The target is a Bacillales protein annotated as UDP-N-acetylmuramoylalanine--D-glutamate ligase, and the sequence used may be just one domain of it. The site spans strands, loops and helices, with hydrophobic side chains set among glutamates. The binder is a 119-residue nanobody, numbered sequentially rather than by an antibody scheme. All structures and binding outcomes here are computed, not measured.

Target sequence: MRPIIELCVNNVHQGTDQLMKRLAALPEVDVIEYGCLGNCGECFLFPYAYVNGEIVAAETAEQLYDVIMEQVREIQAWEQPDAD

Starting nanobody: QVQLVESGGGLVQAGGSLRLSCAASGYTDSINYMGWYRQAPGKERELVAGIFYRNDFIYYADSVKGRFTISRDNAKNTVYLQMNSLKPEDTAVYYCAADVRYDRGEDYWGQGTQVTVSS

The predicted pose of the binder on its target:
């Protein structure tokens, strides 16, 4: 299953529009953009995302990309098919 | 289900210190973020400090940087807010809140603890 990455539209003030474009180009993830994810004004404070329902954040959108992709790789390793 | 209980509030003179605690119980292994928020009368609730468990990213509001420190103790499922050099402007009800995995759109909140800083 492809990890689902969720972004807040209003987080573009933190550079997540470029982050969204990078993620949308990857075949291994699904990216969904929402108006507001209900997080107490955080959309204007720092870049953040949900990866399969787990919130992650960083100081910059570039750093957030690295955090997201580390988590994506962990999810893919966990979901690797077994011989059974 | 996660339950949060704040403690450590009180009345303190300007320049003093307080340490707030937020103890979590229930499905605490699913917590991936804890934040301290405050609301003064007639104002909107604001984020004071937050800690993201996945990568240990910490955010502080500009108004508290250098004075407040957020920390966590995983063994006790507790997050702390050490508040130093308190000012009358820090007077508010302080709430802790948690985000849990797979519960997006649902925040868990404590009942709040009053902090009053007198001049």
């Amino acid at each position: 299953m492809r990890p689902i990455i969720e972004l807040c539209v209003n987080n573009v003030h933190q550079g997540t529009d470029q982050l969204m474009k990078r993620l949308a180009a990857l075949p291994e993830v699904d990216v969904i953009e929402y108006g507001c994810l209900g997080n107490c004004g955080e959309c204007f404070l720092f870049p953040y995302a949900y990866v399969n329902g787990e919130i992650v954040a960083a100081e910059t959108a570039e750093q957030l990309y690295d955090v997201i992709m580390e988590q994506v790789r962990e999810i893919q390793a966990w979901e690797q098919p077994d011989a059974d | 289900q996660v339950q949060l209980v704040e403690s450590g509030g009180g009345l303190v003179q300007a320049g003093g210190s307080l340490r707030l605690s937020c103890a979590a119980s229930g499905y605490t292994d699913s917590i991936n973020y804890m934040g301290w928020y405050r609301q003064a009368p007639g104002k909107e609730r604001e984020l004071v400090a937050g800690i993201f468990y996945r990568n240990d990213f910490i955010y502080y509001a500009d108004s508290v940087k250098g004075r407040f420190t957020i920390s966590r103790d995983n063994a006790k499922n507790t997050v702390y807010l050490q508040m130093n050099s308190l000012k009358p402007e820090d007077t508010a009800v302080y709430y802790c809140a948690a985000d849990v995995r797979y519960d997006r759109g649902e925040d868990y909140w404590g009942q709040g603890t009053q902090v009053t800083v007198s001049s």

Initially, the nanobody's CDR2 covers target Phe46 and the stretch from Glu54 to Glu59, while CDR3 reaches target Glu6, Tyr50 and Gly53. Every edit is to the binder, and each mutant is compared with the baseline, the best design so far.

## Mutant 1: positions 33 and 57

With p.Tyr33Phe in CDR1 and p.Phe57Leu in CDR2, predicted affinity falls sharply. Binder Tyr33 only grazes the target, whereas Phe57 lies against target Phe46, Ala57, Ala58 and Glu59. Losing that ring may be the greater cost, but the mutant has no reliable pose and the edits cannot be separated.

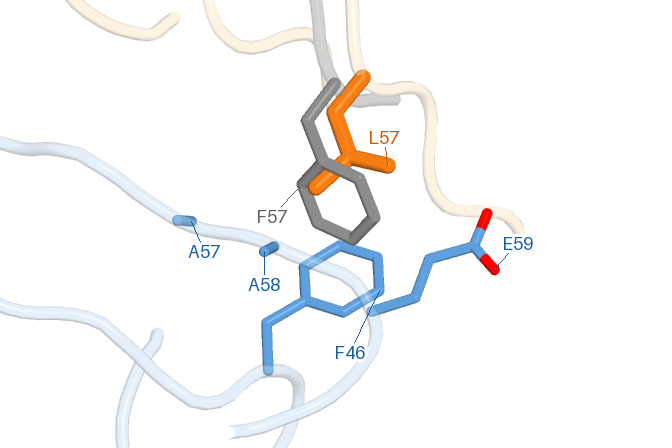
The p.Phe57Leu edit beside target Phe46, Ala57, Ala58 and Glu59, with the old side chain gray, the new one orange and target residues blue. In every panel, a dashed line is a polar contact in that particular model; a bond that most other predictions lack is treated as absent in the text.

## Mutant 2: position 57

On its own, p.Phe57Ser is predicted to weaken binding greatly, and the binder cannot be placed with confidence. Small, polar serine presumably cannot cover the largely nonpolar target patch beneath the phenyl ring.

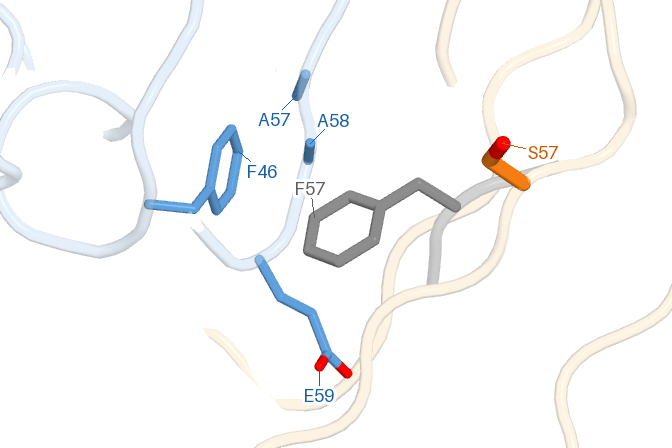
The p.Phe57Ser edit with target Phe46, Ala57, Ala58 and Glu59.

## Mutant 3: positions 54 and 59

The CDR2 pair p.Arg54Asn and p.Tyr59Leu is predicted to impair binding severely. Binder Arg54 lies along target Glu54, Val56 and Gln71 and forms salt bridges with Glu54 and Glu74, while binder Tyr59 covers target Leu45 and Phe46. Both replacements offer less packing surface, but the pose is too uncertain to show what is lost.

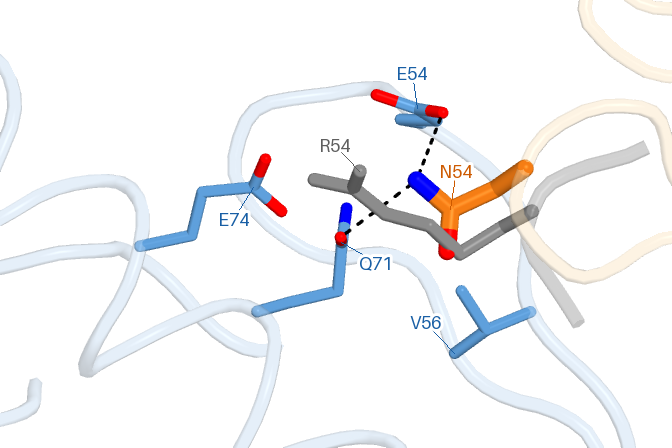
The p.Arg54Asn edit with target Glu54, Val56, Gln71 and Glu74.

## Mutant 4: positions 54 and 107

Combining p.Arg54Ile with p.Asp107Tyr in CDR3, predicted affinity rises, and this mutant becomes the baseline. Binder Ile54 gives up the salt bridges but still packs against target Glu54, Val56 and Gln71, suggesting that nonpolar contact can suffice here. Where binder Asp107 hardly met the target, tyrosine rests on target Asn39 and hydrogen-bonds to Glu42. Either edit could supply the gain.

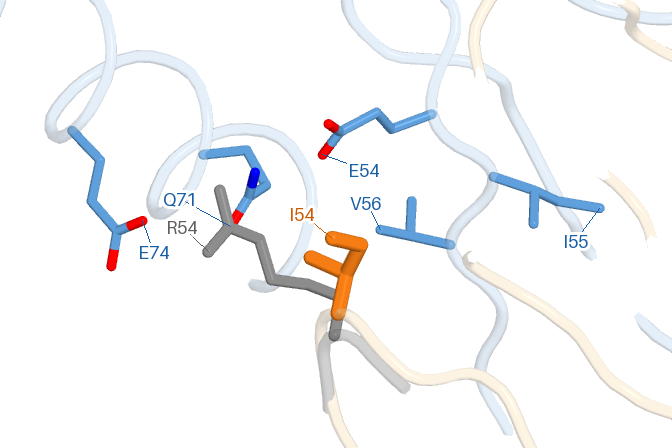
The p.Arg54Ile edit with target Glu54, Ile55, Val56, Gln71 and Glu74.

## Mutant 5: positions 59 and 102

Under p.Tyr59Arg and p.Tyr102Ile, the modelled interface deteriorates markedly. Binder Arg59 gains a salt bridge to target Glu59 and a hydrogen bond to the Leu45 backbone, but no longer packs on Leu45. Binder Leu47 and Phe57 lose target Phe46, and in CDR3, Ile102 loses tyrosine's packing and backbone hydrogen bond with target Gly53. The new polar contacts apparently cannot compensate.

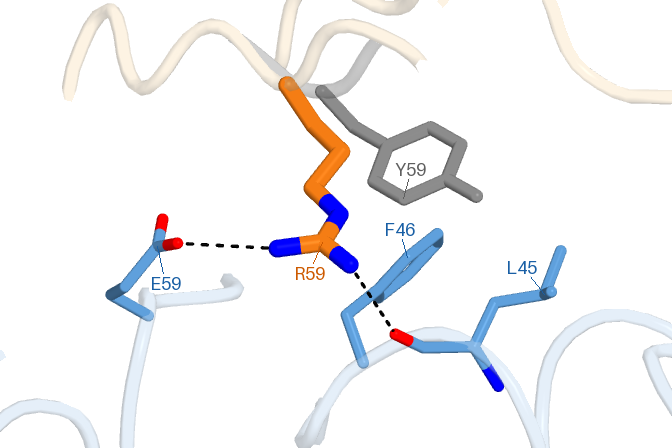
The p.Tyr59Arg edit with target Leu45, Phe46 and Glu59.

## Mutant 6: positions 59 and 99

Together, p.Tyr59Phe and p.Asp99Arg are predicted to weaken binding. Binder Phe59 preserves the packing on target Leu45 and Phe46. In CDR3, Arg99 keeps aspartate's hydrogen bond to target Tyr50 and adds one to Asn39, but stops packing on Tyr50. These modest changes do not clearly explain the loss.

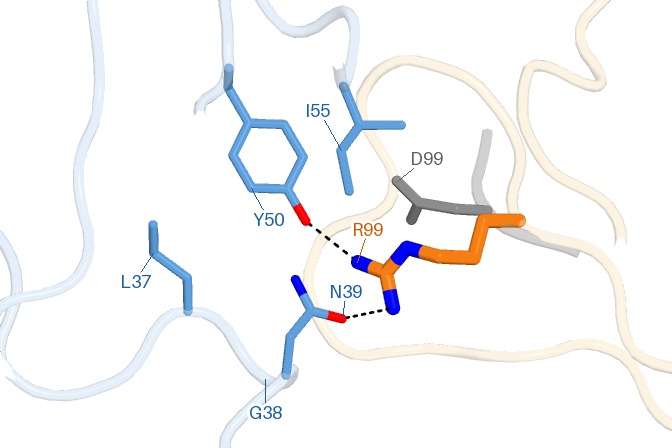
The p.Asp99Arg edit with target Leu37, Gly38, Asn39, Tyr50 and Ile55.

## Mutant 7: positions 57 and 102

Predicted affinity falls steeply with p.Phe57Leu and p.Tyr102Arg, and no dependable pose emerges. The edits remove the rings lying against target Phe46 and Gly53, respectively. Leucine may be too small or the wrong shape at binder position 57, although it is never tested alone.

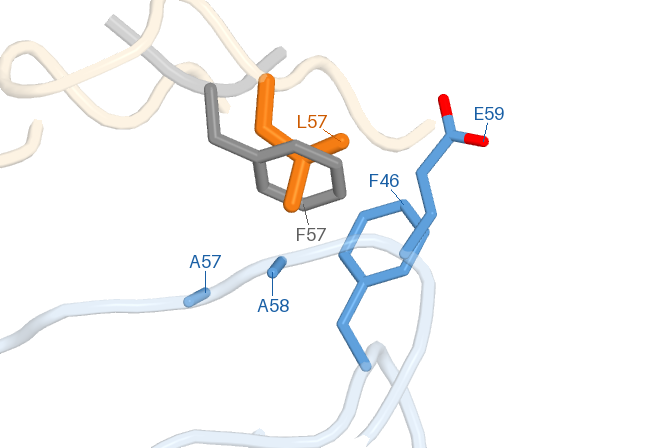
The p.Phe57Leu edit with target Phe46, Ala57, Ala58 and Glu59.

## Mutant 8: positions 33 and 99

The pairing of p.Tyr33Leu and p.Asp99Trp is predicted to impair binding. Binder position 33 remains marginal. Trp99 packs on target Tyr50 and Ile55 but lacks aspartate's hydrogen bond. Binder Arg104 also loses packing on target Glu6, and Gly105 its backbone bond to target Tyr50, so the bulky indole may displace the rest of CDR3.

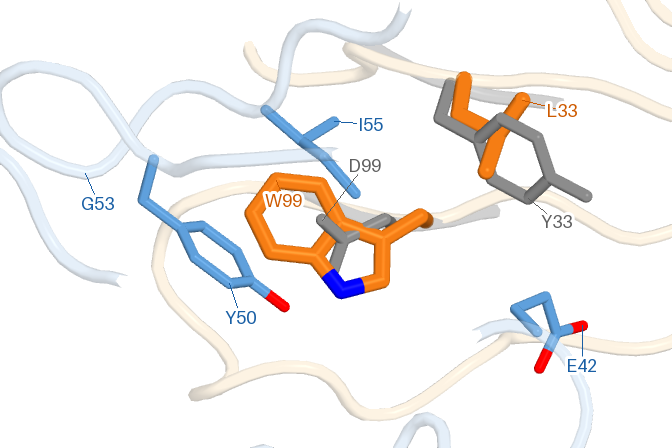
The p.Asp99Trp and p.Tyr33Leu edits with target Glu42, Tyr50, Gly53 and Ile55.

## Mutant 9: positions 102 and 104

With p.Tyr102Asp and p.Arg104Ile, the modelled interface improves, and both edits enter the baseline. Binder Asp102 loses the ring's packing but retains the backbone hydrogen bond to target Gly53. Ile104 trades arginine's salt bridge to target Glu6 and hydrogen bond to Tyr34 for packing across target Glu6, Tyr34, Tyr50 and Gly53. A branched hydrocarbon plausibly suits these aromatic neighbours, though the credit cannot be divided between the edits.

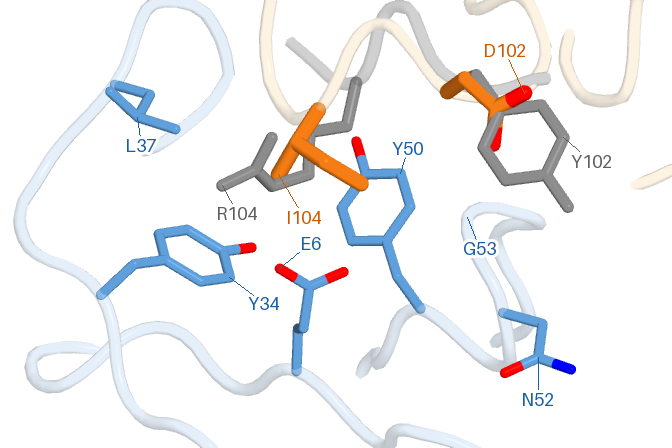
The p.Arg104Ile and p.Tyr102Asp edits with target Glu6, Tyr34, Leu37, Tyr50, Asn52 and Gly53.

## Mutant 10: position 104

The single edit p.Ile104Ser is predicted to weaken binding. Serine makes no lasting contact with the patch isoleucine covers, and binder Gly105 loses its backbone hydrogen bond to target Tyr50. Nonpolar bulk here probably helps seat the loop.

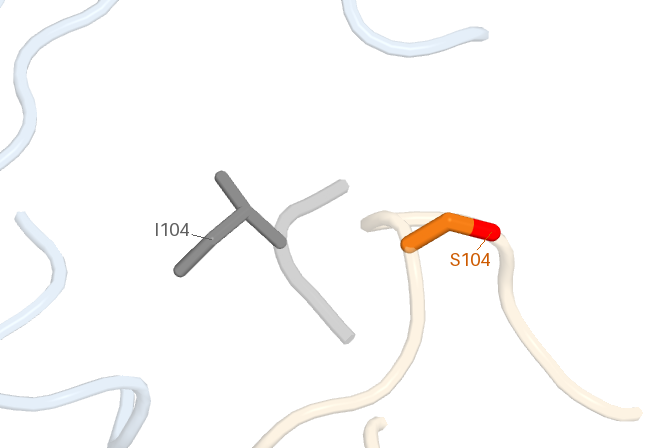
The p.Ile104Ser edit, with the old binder laid onto the new pose and no target residue near enough to draw.

## Mutant 11: positions 99 and 104

After p.Asp99Glu and p.Ile104Thr, predicted affinity falls a long way. Binder Glu99 still bonds to target Tyr50 but loses Ile55, and Thr104 packs only on target Tyr50. Binder Gly105 loses its backbone bonds to target Gly38 and Asn39. A longer acid and a smaller, more polar residue 104 may together unsettle CDR3.

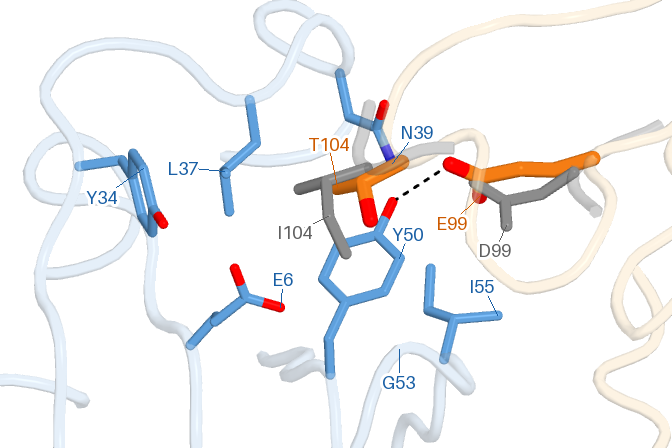
The p.Ile104Thr and p.Asp99Glu edits with target Glu6, Tyr34, Leu37, Asn39, Tyr50, Gly53 and Ile55.

## Mutant 12: positions 54 and 99

Introducing p.Ile54Phe and p.Asp99Arg is predicted to impair binding heavily. Binder Phe54 leaves target Glu54 and extends to Val67, Glu70 and Glu74, while Arg99 bonds to target Tyr50 without packing on it. Binder Leu47, Ile104 and Gly105 lose contacts with target Glu42, Glu6 and Gly38, respectively. The larger side chains may gain local reach at the expense of overall fit.

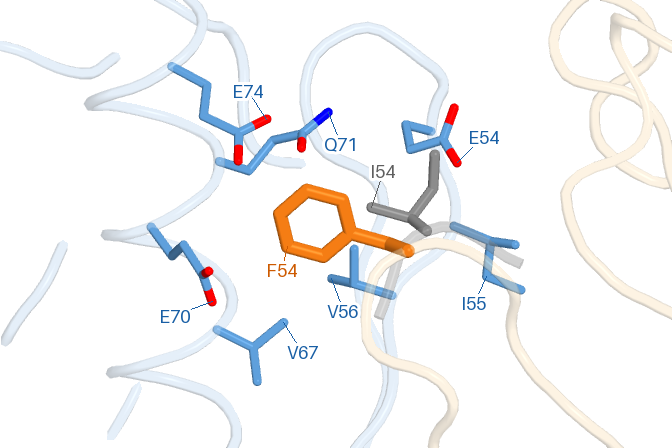
The p.Ile54Phe edit with target Glu54, Ile55, Val56, Val67, Glu70, Gln71 and Glu74.

## Mutant 13: position 59

The modelled interface deteriorates badly with p.Tyr59Ser alone. Serine still touches target Phe46 but no longer Leu45. Binder Leu47 loses target Glu42, and distant CDR3 contacts with target Glu6 and Gly38 disappear, suggesting that the ring steadies the whole binding orientation.

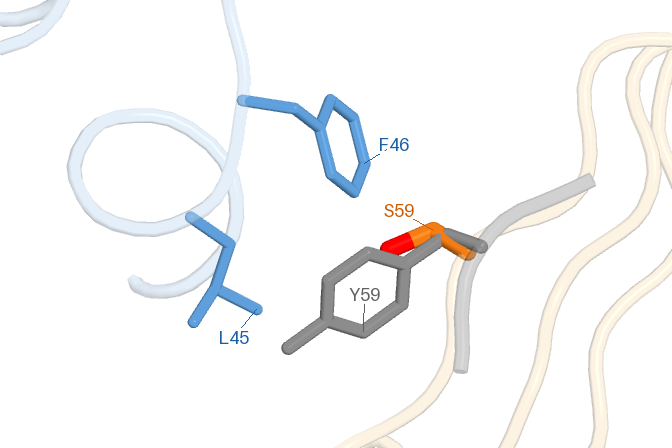
The p.Tyr59Ser edit with target Leu45 and Phe46.

## Mutant 14: positions 54 and 101

Jointly, p.Ile54Gln and p.Arg101Gln are predicted to weaken binding substantially. Binder Gln54 keeps its packing and adds a hydrogen bond to target Gln71. In CDR3, Gln101 bonds to the target Asn52 backbone but forfeits arginine's salt bridge to target Glu54, and binder Asp102 loses its bond to target Gly53. The missing charge is a plausible cause, though not an isolated one.

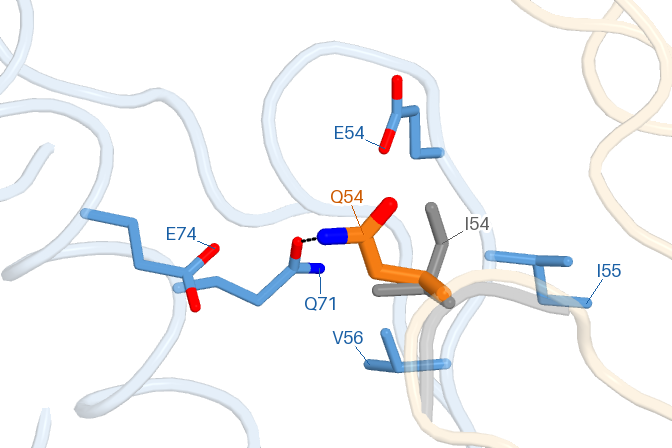
The p.Ile54Gln edit with target Glu54, Ile55, Val56, Gln71 and Glu74.

## Mutant 15: position 99

By itself, p.Asp99Gly is predicted to improve binding, giving a new baseline. Glycine gives up aspartate's hydrogen bond to target Tyr50 and its packing on Tyr50 and Ile55. Binder Asn32 switches from packing on target Glu54 to hydrogen-bonding with it, and binder Phe57 loses target Phe46. The contacts do not account for the gain. Glycine may relieve crowding or avoid burying a charge, consistent with the predicted losses in every mutant that enlarges this residue.

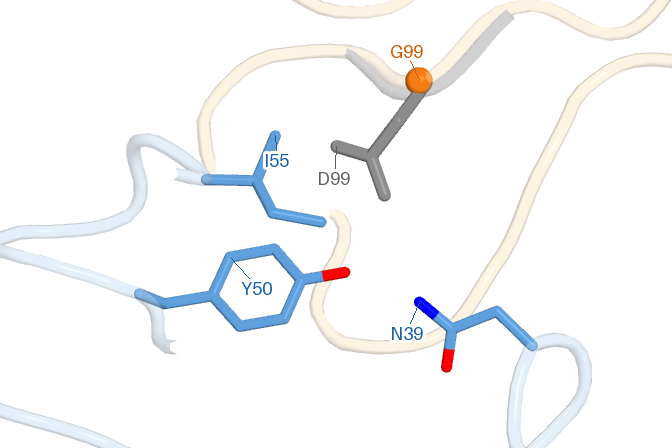
The p.Asp99Gly edit with target Asn39, Tyr50 and Ile55.

## Mutant 16: positions 55 and 103

With p.Asn55Trp and p.Asp103Gly, predicted affinity falls drastically and the pose becomes unreliable. Binder Asn55 in CDR2 fits against target Val56 and Val67 and hydrogen-bonds to the Ala57 backbone, whereas binder Asp103 scarcely meets the target. Tryptophan may be too large, or another glycine may loosen CDR3.

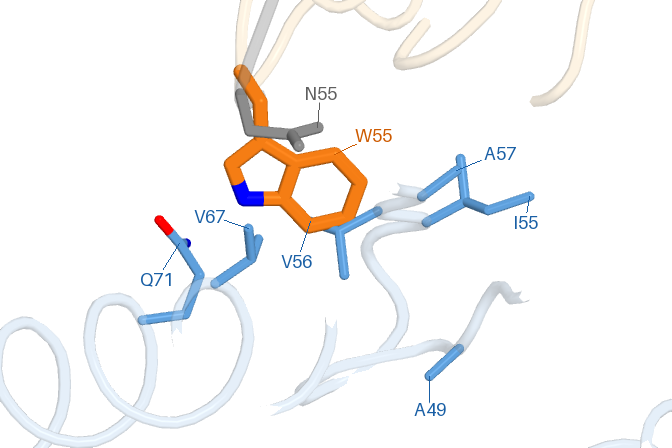
The p.Asn55Trp edit, with the mutant laid onto the earlier design's pose, beside target Ala49, Ile55, Val56, Ala57, Val67 and Gln71.

## Mutant 17: positions 103 and 106

The CDR3 edits p.Asp103Glu and p.Glu106Tyr leave predicted affinity essentially unchanged, and the baseline stays. Binder Glu103 just brushes target Tyr50, as aspartate does, and Tyr106 loses glutamate's faint contacts with target Leu37, Gly38 and Tyr50. Both side chains appear peripheral.

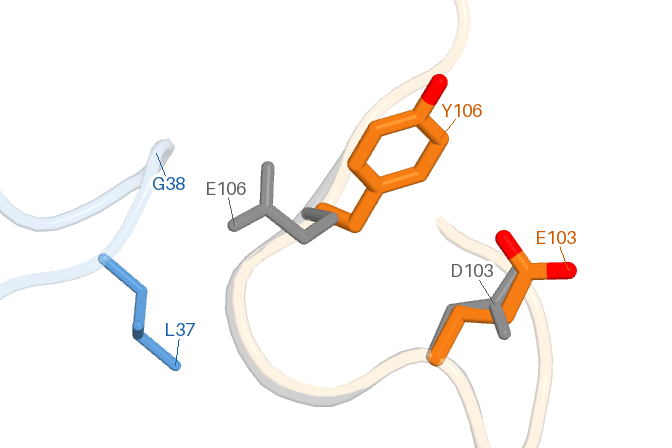
The p.Glu106Tyr and p.Asp103Glu edits with target Leu37 and Gly38.

## What the target wants

Mutant 15 is the best design overall, carrying p.Arg54Ile, p.Asp99Gly, p.Tyr102Asp, p.Arg104Ile and p.Asp107Tyr. It is predicted to bind far better than the starting nanobody, with a confidently modelled interface.

Final nanobody: QVQLVESGGGLVQAGGSLRLSCAASGYTDSINYMGWYRQAPGKERELVAGIFYINDFIYYADSVKGRFTISRDNAKNTVYLQMNSLKPEDTAVYYCAAGVRDDIGEYYWGQGTQVTVSS

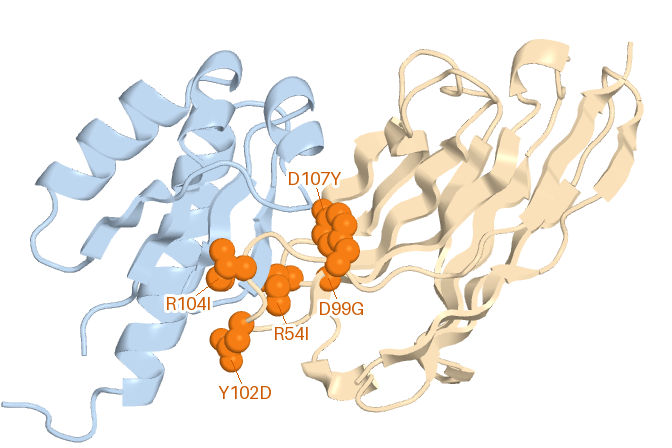
The final complex, with the target pale blue, the binder pale orange and side chains that differ from the start as orange spheres.

The predictions favor aromatic rings at binder positions 57 and 59, the first over target Ala57 to Glu59 and the second over target Leu45 and Phe46. In CDR3, they favor nonpolar Ile104 against target Tyr34 and Tyr50, and glycine at 99. Single edits support these preferences.

Paired edits give weaker support for binder Ile54 on target Val56, Asn55 at the target Ala57 backbone, Arg101 opposite target Glu54, and Tyr107 reaching target Glu42. Binder residues 102 and 105 hold the target's Gly53 and Gly38–Asn39 backbones. Binder Tyr37, Leu47 and Phe52 complete the packing around target Glu42, Phe46 and Ile55, but are untested.

The predictions argue against small polar residues at binder positions 57, 59 and 104 and, more tentatively, against added bulk at 55 or 99. Despite the target's many glutamates, they tend to favor well-fitted packing and intact backbone hydrogen bonds over extra salt bridges.